# Lab notes on a minibinder for a bacterial uracil-DNA glycosylase-like protein

The target is a uracil-DNA glycosylase-like domain-containing protein from Bacteria.

Target sequence: MREIDPFEIFSPANATILILGSFPATDGAEGITHEWYYSKGKNQFWRILEAIYKLELKNISSQKALFTRLGIAIGDIILSCERINNSSLDAKLINFEYNLDGIGRILHDFPIEKILFTSKFTEKHYKKAFNDLITRFPNIELITLPSPSPRYVLISKEEKLKKYREVFPQL

Starting binder, 76 residues: MPTFEEAFLRLRDEIEDIGAESQGPRGDALPSPEALRASPRARRLYREARAAQEEAGEVDPSWRAVLEMVGRALRQ

Here is the predicted structure of the unmutated complex.
Amino acid sequence: MREIDPFEIFSPANATILILGSFPATDGAEGITHEWYYSKGKNQFWRILEAIYKLELKNISSQKALFTRLGIAIGDIILSCERINNSSLDAKLINFEYNLDGIGRILHDFPIEKILFTSKFTEKHYKKAFNDLITRFPNIELITLPSPSPRYVLISKEEKLKKYREVFPQL
Amino acid sequence: MPTFEEAFLRLRDEIEDIGAESQGPRGDALPSPEALRASPRARRLYREARAAQEEAGEVDPSWRAVLEMVGRALRQ
């Protein structure tokens, strides 16, 4: 079964940072029902940014407003993939279609200085599948953040906050 | 002889690498006990971190918890 990322890349006019995830988490049997990037219930991404910036970031409009102020674009590297045997496990996702054109357009049209990956999986797949873009834009710094998933327990919430604070810009 | 911090971070990096290879695009869970046991490098790094922990005594509780979880998986 082919699953499609429902989220388009968001980019403010003066974007200098691009955040890349891999593919959105499902909301169970109904698929992807949350409204925007990292908005699935217990995901830590927006909670970490709330702590860093001391803002409420509970809806798309506030999240986009923050990223517009910070010059941050956000997207995923995978447009679509297949799920083997209707399994809910991530290991059953195969046949990835990568967003080469969309991400290439962002890097061409905006003065991106840094790419922030939200997992090691995303970093590894970006370096393999988007190698041509890395060659064309060699001055872009590539940084990997710990996954904001609450299931990613190798790094404490406190350490994730510290690592995010070190990388995200001042207002 | 590495410090506990140095030894633990090497182990955590290896566990992260194994997970990224085996967990798929969301990469948000520990690798299986089988994948951990199949890695001679993970076993070696675990023993180094354990030895450094014993020498150091008190260590970060969240890192101790991860080390205990890995030890449990390797014993299966």

Every structure and every change in binding described here is computed; nothing has been measured at the bench.

## The loop after helix 1, with helix 4 and helix 1 alongside

The first variant carries the mutations Pro25Arg and Asp28Arg, and the pair is predicted to be harmful. In the starting design, Pro25 lies against the target's Asp90, Leu93, Phe96 and Phe121, while its backbone hydrogen-bonds to Ser22. Asp28 sits against Arg151 and shares a backbone hydrogen bond with Tyr152. The new arginines have no reliably modelled contacts. A long, charged side chain probably suits the largely apolar surroundings of position 25 poorly. The starting design stays the incumbent.

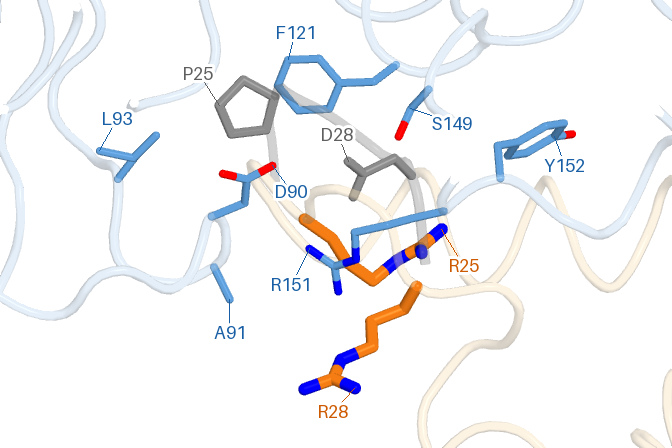
Close-up of Pro25Arg and Asp28Arg laid onto the earlier pose, with old side chains gray, new ones orange and target residues, including Leu93, Phe121 and Arg151, blue. The close-ups each come from a single predicted structure, whose polar contacts are dashed; the text follows the consensus of the predictions, so the two can differ.

Arg26Glu and Trp63Arg come next, and together they are predicted to be harmful. Arg26 forms a salt bridge with the target's Asp90 and rests against Pro24 and Ala25. Glu26 pairs with Arg83 instead and keeps only Ala25 as a packing neighbor. On helix 4, Trp63 hydrogen-bonds to Glu159, but Arg63 merely grazes it, despite the opposite charge. The new pairing with Arg83 may not repay the contacts lost around Asp90. The incumbent stands.

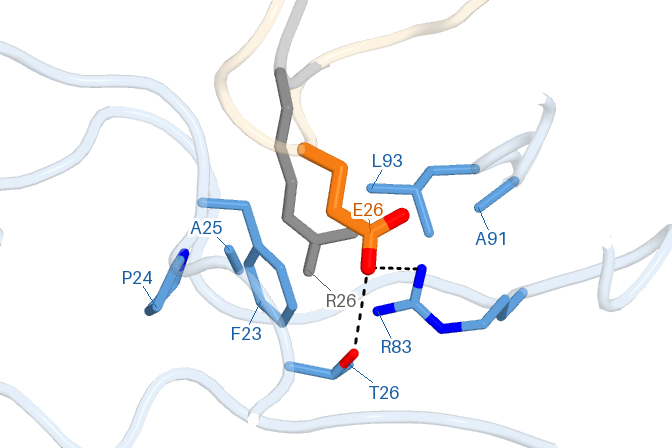
Close-up of Arg26Glu, with the target's Arg83, Pro24 and Ala25 among the residues drawn.

With Arg12Tyr on helix 1 and Arg26Trp in the loop, the variant is predicted to be strongly harmful. Arg12 lies along the target's Leu154 and Ile155 and forms a salt bridge with Glu159, although Lys163 is a nearby like charge. Arg26 has the Asp90 salt bridge described above. Neither replacement is placed with confidence, so the loss can't be assigned to one of them. Tyrosine, being uncharged, cannot replace the salt bridge to Glu159, which may contribute. The incumbent is unchanged.

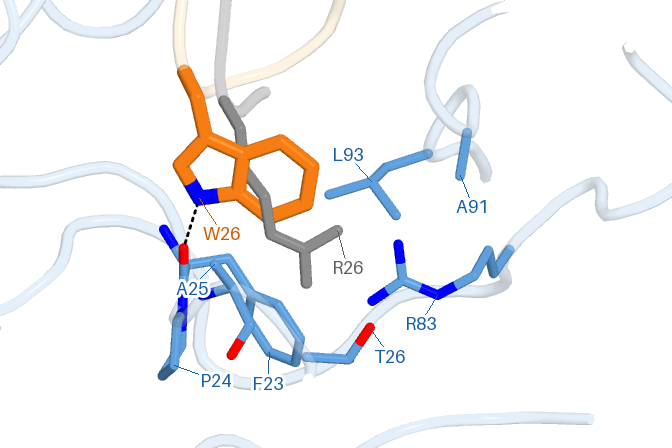
Close-up of Arg26Trp, with the target's Phe23, Pro24, Ala25 and Arg83 among the residues drawn.

## The end of helix 1, the loop and helix 4

Ala20Pro and Ala29Lys make a variant that is predicted to be harmless, with no clear gain. Ala20, near the end of helix 1, touches the target's Lys120, Phe121 and Lys124; Pro20 keeps only Lys120. Position 29 has slight contacts before and after. Elsewhere, the binder's Glu16 gains a salt bridge with Lys120, while Arg26 loses its backbone hydrogen bond to Asp90. Such gains and losses may roughly cancel. The incumbent remains in place.

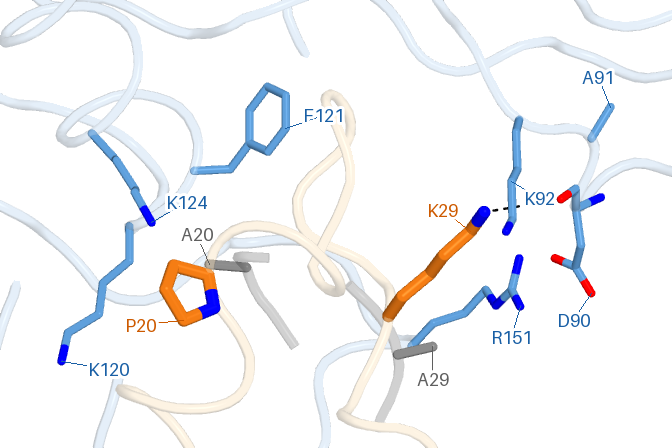
Close-up of Ala20Pro and Ala29Lys, with the target's Lys120, Phe121, Lys124 and Arg151 among the residues drawn.

Gly24Ile and Val66Leu are predicted to be strongly harmful as a pair. Gly24 only skims the target's Asp90, Ala91 and Phe121, and Val66 on helix 4 rests against Leu154. Neither new side chain has a trustworthy placement. Both are larger than what they replace, so crowding is a possible cause, but the contacts cannot confirm it. The incumbent holds.

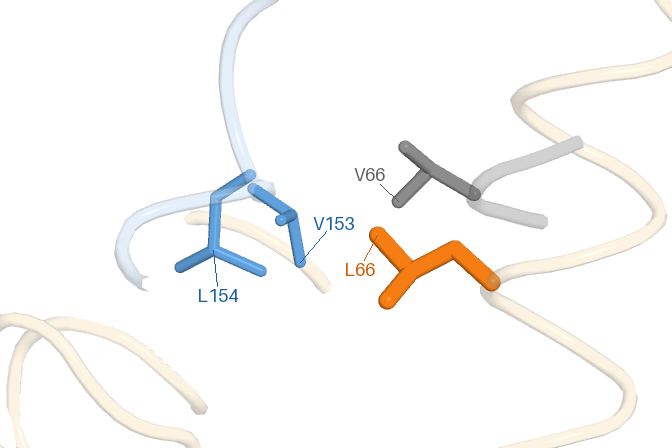
Close-up of Val66Leu beside the target's Val153 and Leu154.

For Ala20Leu with Asp28Glu, the change is predicted to be harmless, about level with the incumbent. Leu20 still covers the target's Lys120 and Phe121 but leaves Lys124. Glu28 gives up Arg151 and the backbone hydrogen bond with Tyr152, settling against Ser149. The binder's Asp17 also loses its salt bridge with Lys124. The apolar contact kept at position 20 may help offset these losses. The variant is not carried forward.

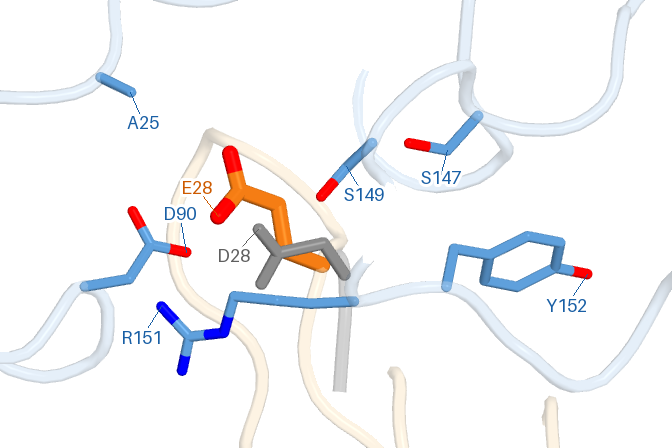
Close-up of Asp28Glu, with the target's Ser149, Arg151 and Tyr152 among the residues drawn.

Arg12Asn and Met69Arg form a variant predicted to be strongly harmful. Arg12 still has its salt bridge with the target's Glu159 in the incumbent, and Met69 on helix 4 has a faint contact with Val153. Neither replacement is confidently placed. Asparagine is shorter and uncharged, so it cannot keep the ionic pairing, a plausible part of the loss. The incumbent stays.

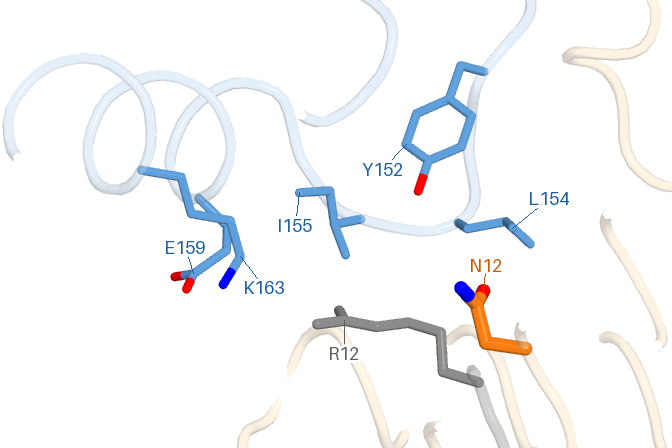
Close-up of Arg12Asn, with the target's Leu154, Ile155, Glu159 and Lys163 among the residues drawn.

## The helix 1 face and the neighboring loop

Ile15Val and Ala29Arg are predicted to be helpful together. Val15 keeps the contact that Ile15 has with the target's Leu154. Ala29 hardly meets Arg151, whereas Arg29 lies against it despite the matching charge. The loop gives up some contact with Asp90 in exchange. The longer side chain's added contact may outweigh the repulsion. This variant becomes the incumbent, with Val15 and Arg29 carried forward.

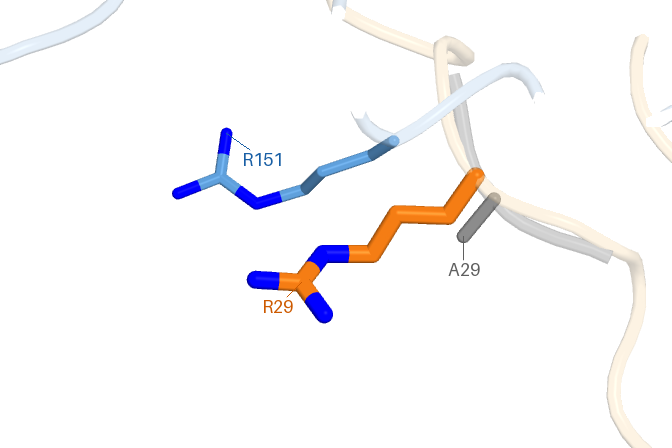
Close-up of Ala29Arg beside the target's Arg151.

On that new background, Glu16Arg and Asp17Asn are predicted to be harmful. Glu16 contacts the target's Lys120 and Tyr152 and hydrogen-bonds to the latter; Arg16 keeps Tyr152 but loses Lys120. Asp17 forms salt bridges with Lys120 and Lys124, which Asn17 only brushes. Asp28 also shifts, leaving Ser149 for Ser119 and Lys120. Removing negative charge opposite two lysines is a likely contributor. The incumbent is kept.

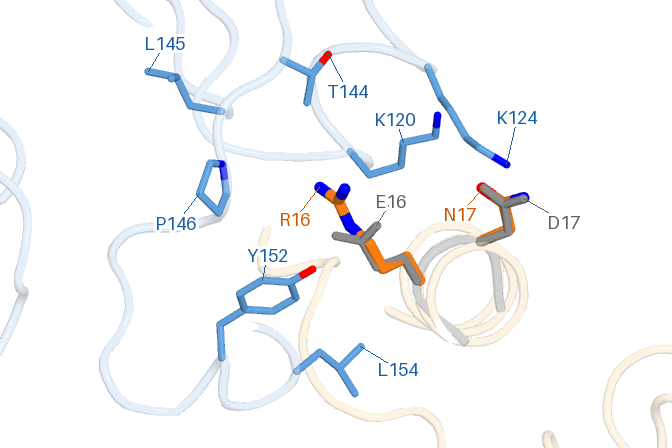
Close-up of Glu16Arg and Asp17Asn, with the target's Lys120, Lys124 and Tyr152 among the residues drawn.

A variant with Pro25Ile and Arg26Tyr is predicted to be harmless, neither better nor worse to any clear degree. Ile25 keeps the backbone hydrogen bond to the target's Ser22 and still lies against Leu93, Phe96 and Phe121, trading Ile78 for Phe23. Tyr26 loses the Asp90 salt bridge but spreads over Phe23, Pro24, Ala25 and Asp90. That wider packing may compensate for the lost charge pair. The incumbent does not change.

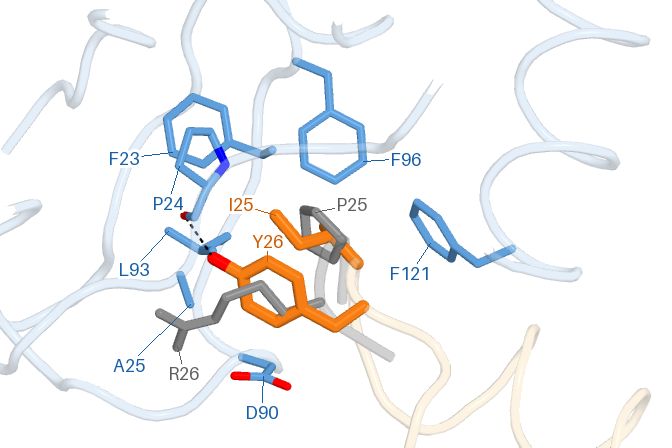
Close-up of Pro25Ile and Arg26Tyr, with the target's Phe23, Asp90, Phe96 and Phe121 among the residues drawn.

Ser22Thr on helix 1 and Leu30Met in the loop are predicted to be helpful. Position 22 has no steady contact with the target either way. Leu30 touches Val153 and Leu154, and Met30 retains only Leu154. The contacts therefore do not explain the gain. Thr22 and Met30 join the incumbent.

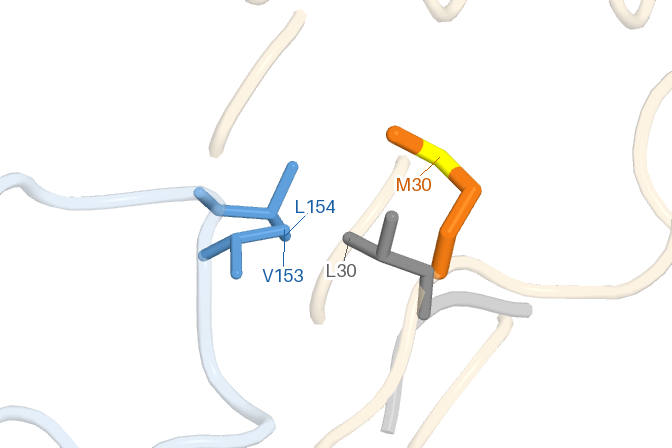
Close-up of Leu30Met beside the target's Val153 and Leu154.

## The pocket around position 25 and the helix 1 contacts

Pro25Met and Gly27Ser are predicted to be harmful in combination. Met25 loses the backbone hydrogen bond to the target's Ser22 but reaches more residues, adding Ser22, Phe23 and Ile78 to Leu93, Phe96 and Phe121. Ser27 makes only slight contact with Phe121, where Gly27 has none. More packing does not bring a better prediction here, and the contacts do not show which mutation is responsible. The incumbent stays as it is.

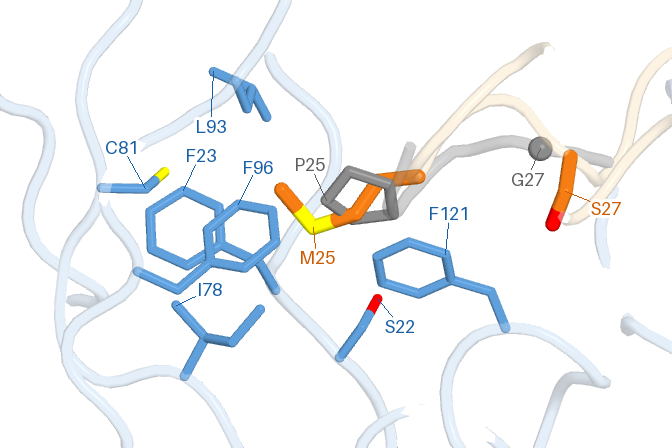
Close-up of Pro25Met and Gly27Ser, with the target's Phe23, Ile78, Phe96 and Phe121 among the residues drawn.

Arg12Trp plus Arg29Asp is predicted to be harmful. Trp12 still covers the target's Leu154 and Ile155 but loses the salt bridge with Glu159. Asp29 trades Arg151 for Ser119, Lys120 and Tyr152, with hydrogen bonds to the backbone of Lys120 and Phe121. Trp63 loses its hydrogen bond to Glu159 as well. Tryptophan can supply packing but not a positive charge, which may matter beside Glu159. The incumbent remains.

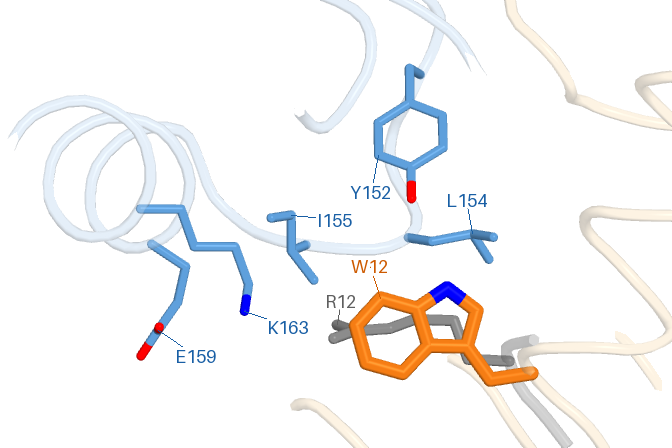
Close-up of Arg12Trp, with the target's Leu154, Ile155, Glu159 and Lys163 among the residues drawn.

Ala20Val and Pro25Met together are predicted to be helpful. Val20 keeps the target's Lys120 and Phe121 but leaves Lys124. Met25 again gives up the backbone hydrogen bond to Ser22, and it lies against Phe23, Leu93, Phe96 and Phe121. Asp28 moves its hydrogen bond from Ser149 to Ser147. Apolar side chains at both positions plausibly suit Phe121 and its neighbors, though the gain belongs to the pair. Val20 and Met25 enter the incumbent.

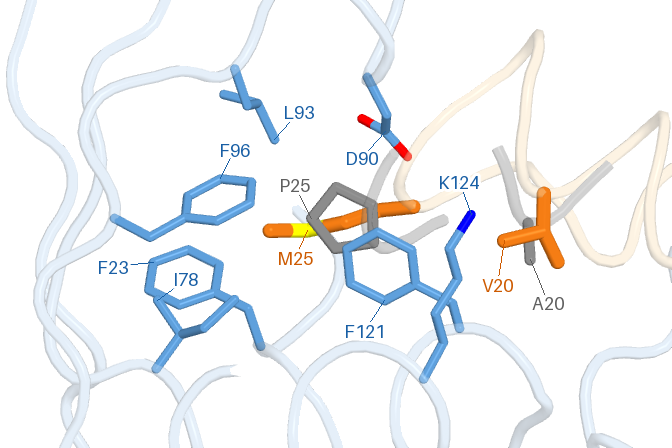
Close-up of Ala20Val and Pro25Met, with the target's Phe23, Leu93, Phe96 and Phe121 among the residues drawn.

## Charged positions and the helix–loop junction

Asp17Glu and Arg26Ile are predicted to be strongly harmful as a pair. Glu17 remains acidic, but its salt bridge moves from the target's Lys120 to Lys124. Arg26 contacts Leu89 and forms a salt bridge with Asp90; Ile26 has no steady contact at all. Isoleucine cannot form that charge pair, a likely part of the loss. The incumbent is retained.

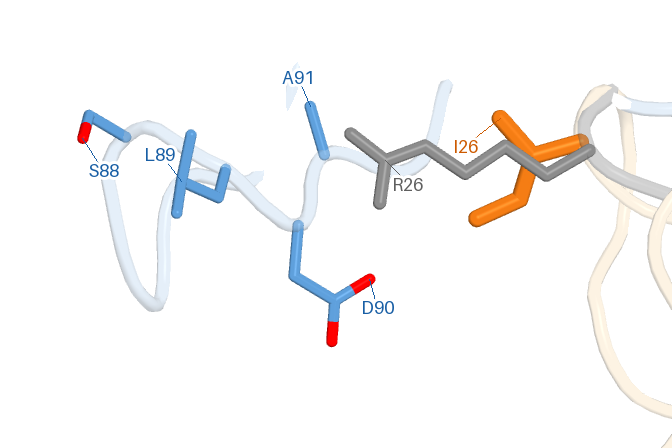
Close-up of Arg26Ile, with the target's Leu89 and Asp90 among the residues drawn.

Glu16Ser with Gly24Leu is predicted to be strongly harmful. Ser16 keeps its contact with the target's Lys120 and its hydrogen bond to Tyr152, but no longer packs against Tyr152. Leu24 lies against Lys92, while neighboring Met25 loses Phe23, Phe96 and Phe121. The bulkier residue at 24 may disturb Met25's placement. The incumbent stands.

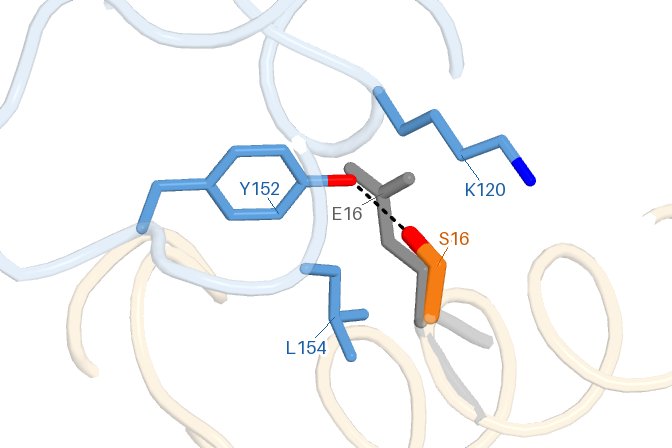
Close-up of Glu16Ser, with the target's Lys120, Tyr152 and Leu154 drawn.

## The overall best design

The best design is the variant that added Ala20Val and Pro25Met to Ile15Val, Ala29Arg, Ser22Thr and Leu30Met. Its predicted improvement over the starting design is large.

Final binder: MPTFEEAFLRLRDEVEDIGVETQGMRGDRMPSPEALRASPRARRLYREARAAQEEAGEVDPSWRAVLEMVGRALRQ

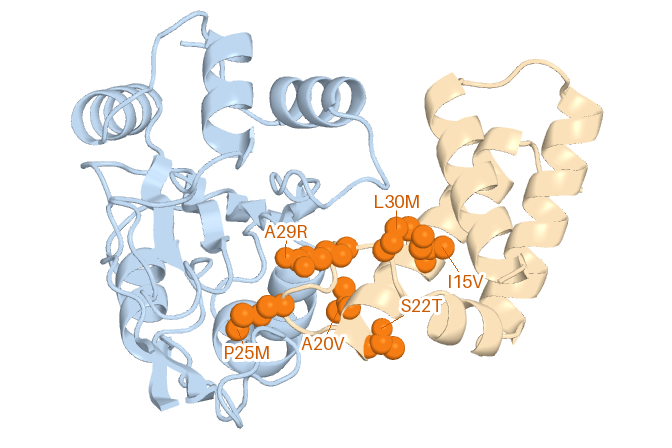
The whole final complex, with the target pale blue, the binder pale orange and the side chains that differ from the start shown as orange spheres.

## What this target wants from a binder

These lessons are what the predictions favor, and since all mutations came in pairs, they remain tentative for single positions.

On helix 1, the predictions favor arginine at 12, beside the target's Glu159 and Leu154; tyrosine, asparagine and tryptophan all appear in harmful pairs. They favor acids at 16 and 17, near Lys120, Lys124 and Tyr152. Position 20 suits apolar side chains facing Phe121: valine belongs to a helpful pair, while leucine and proline are tolerated.

In the loop, glycine is the safer choice at 24, since both larger replacements sit in strongly harmful pairs. Position 25 wants an apolar side chain for Leu93, Phe96 and Phe121, although methionine's record depends on its partner. Arginine at 26 pairs with Asp90; tyrosine is tolerated, but glutamate, tryptophan and isoleucine occur in harmful pairs. Aspartate suits 28, with glutamate tolerated, and arginine is favored at 29 despite nearby Arg151.

Around Leu154 and Val153, apolar residues at 15, 30, 66 and 69 carry the contact, while Trp63 adds a hydrogen bond to Glu159. The predictions advise against placing charge in the apolar pocket at 25, removing the charge pairs at 12, 17 and 26 without replacing their contacts, or adding bulk at 24.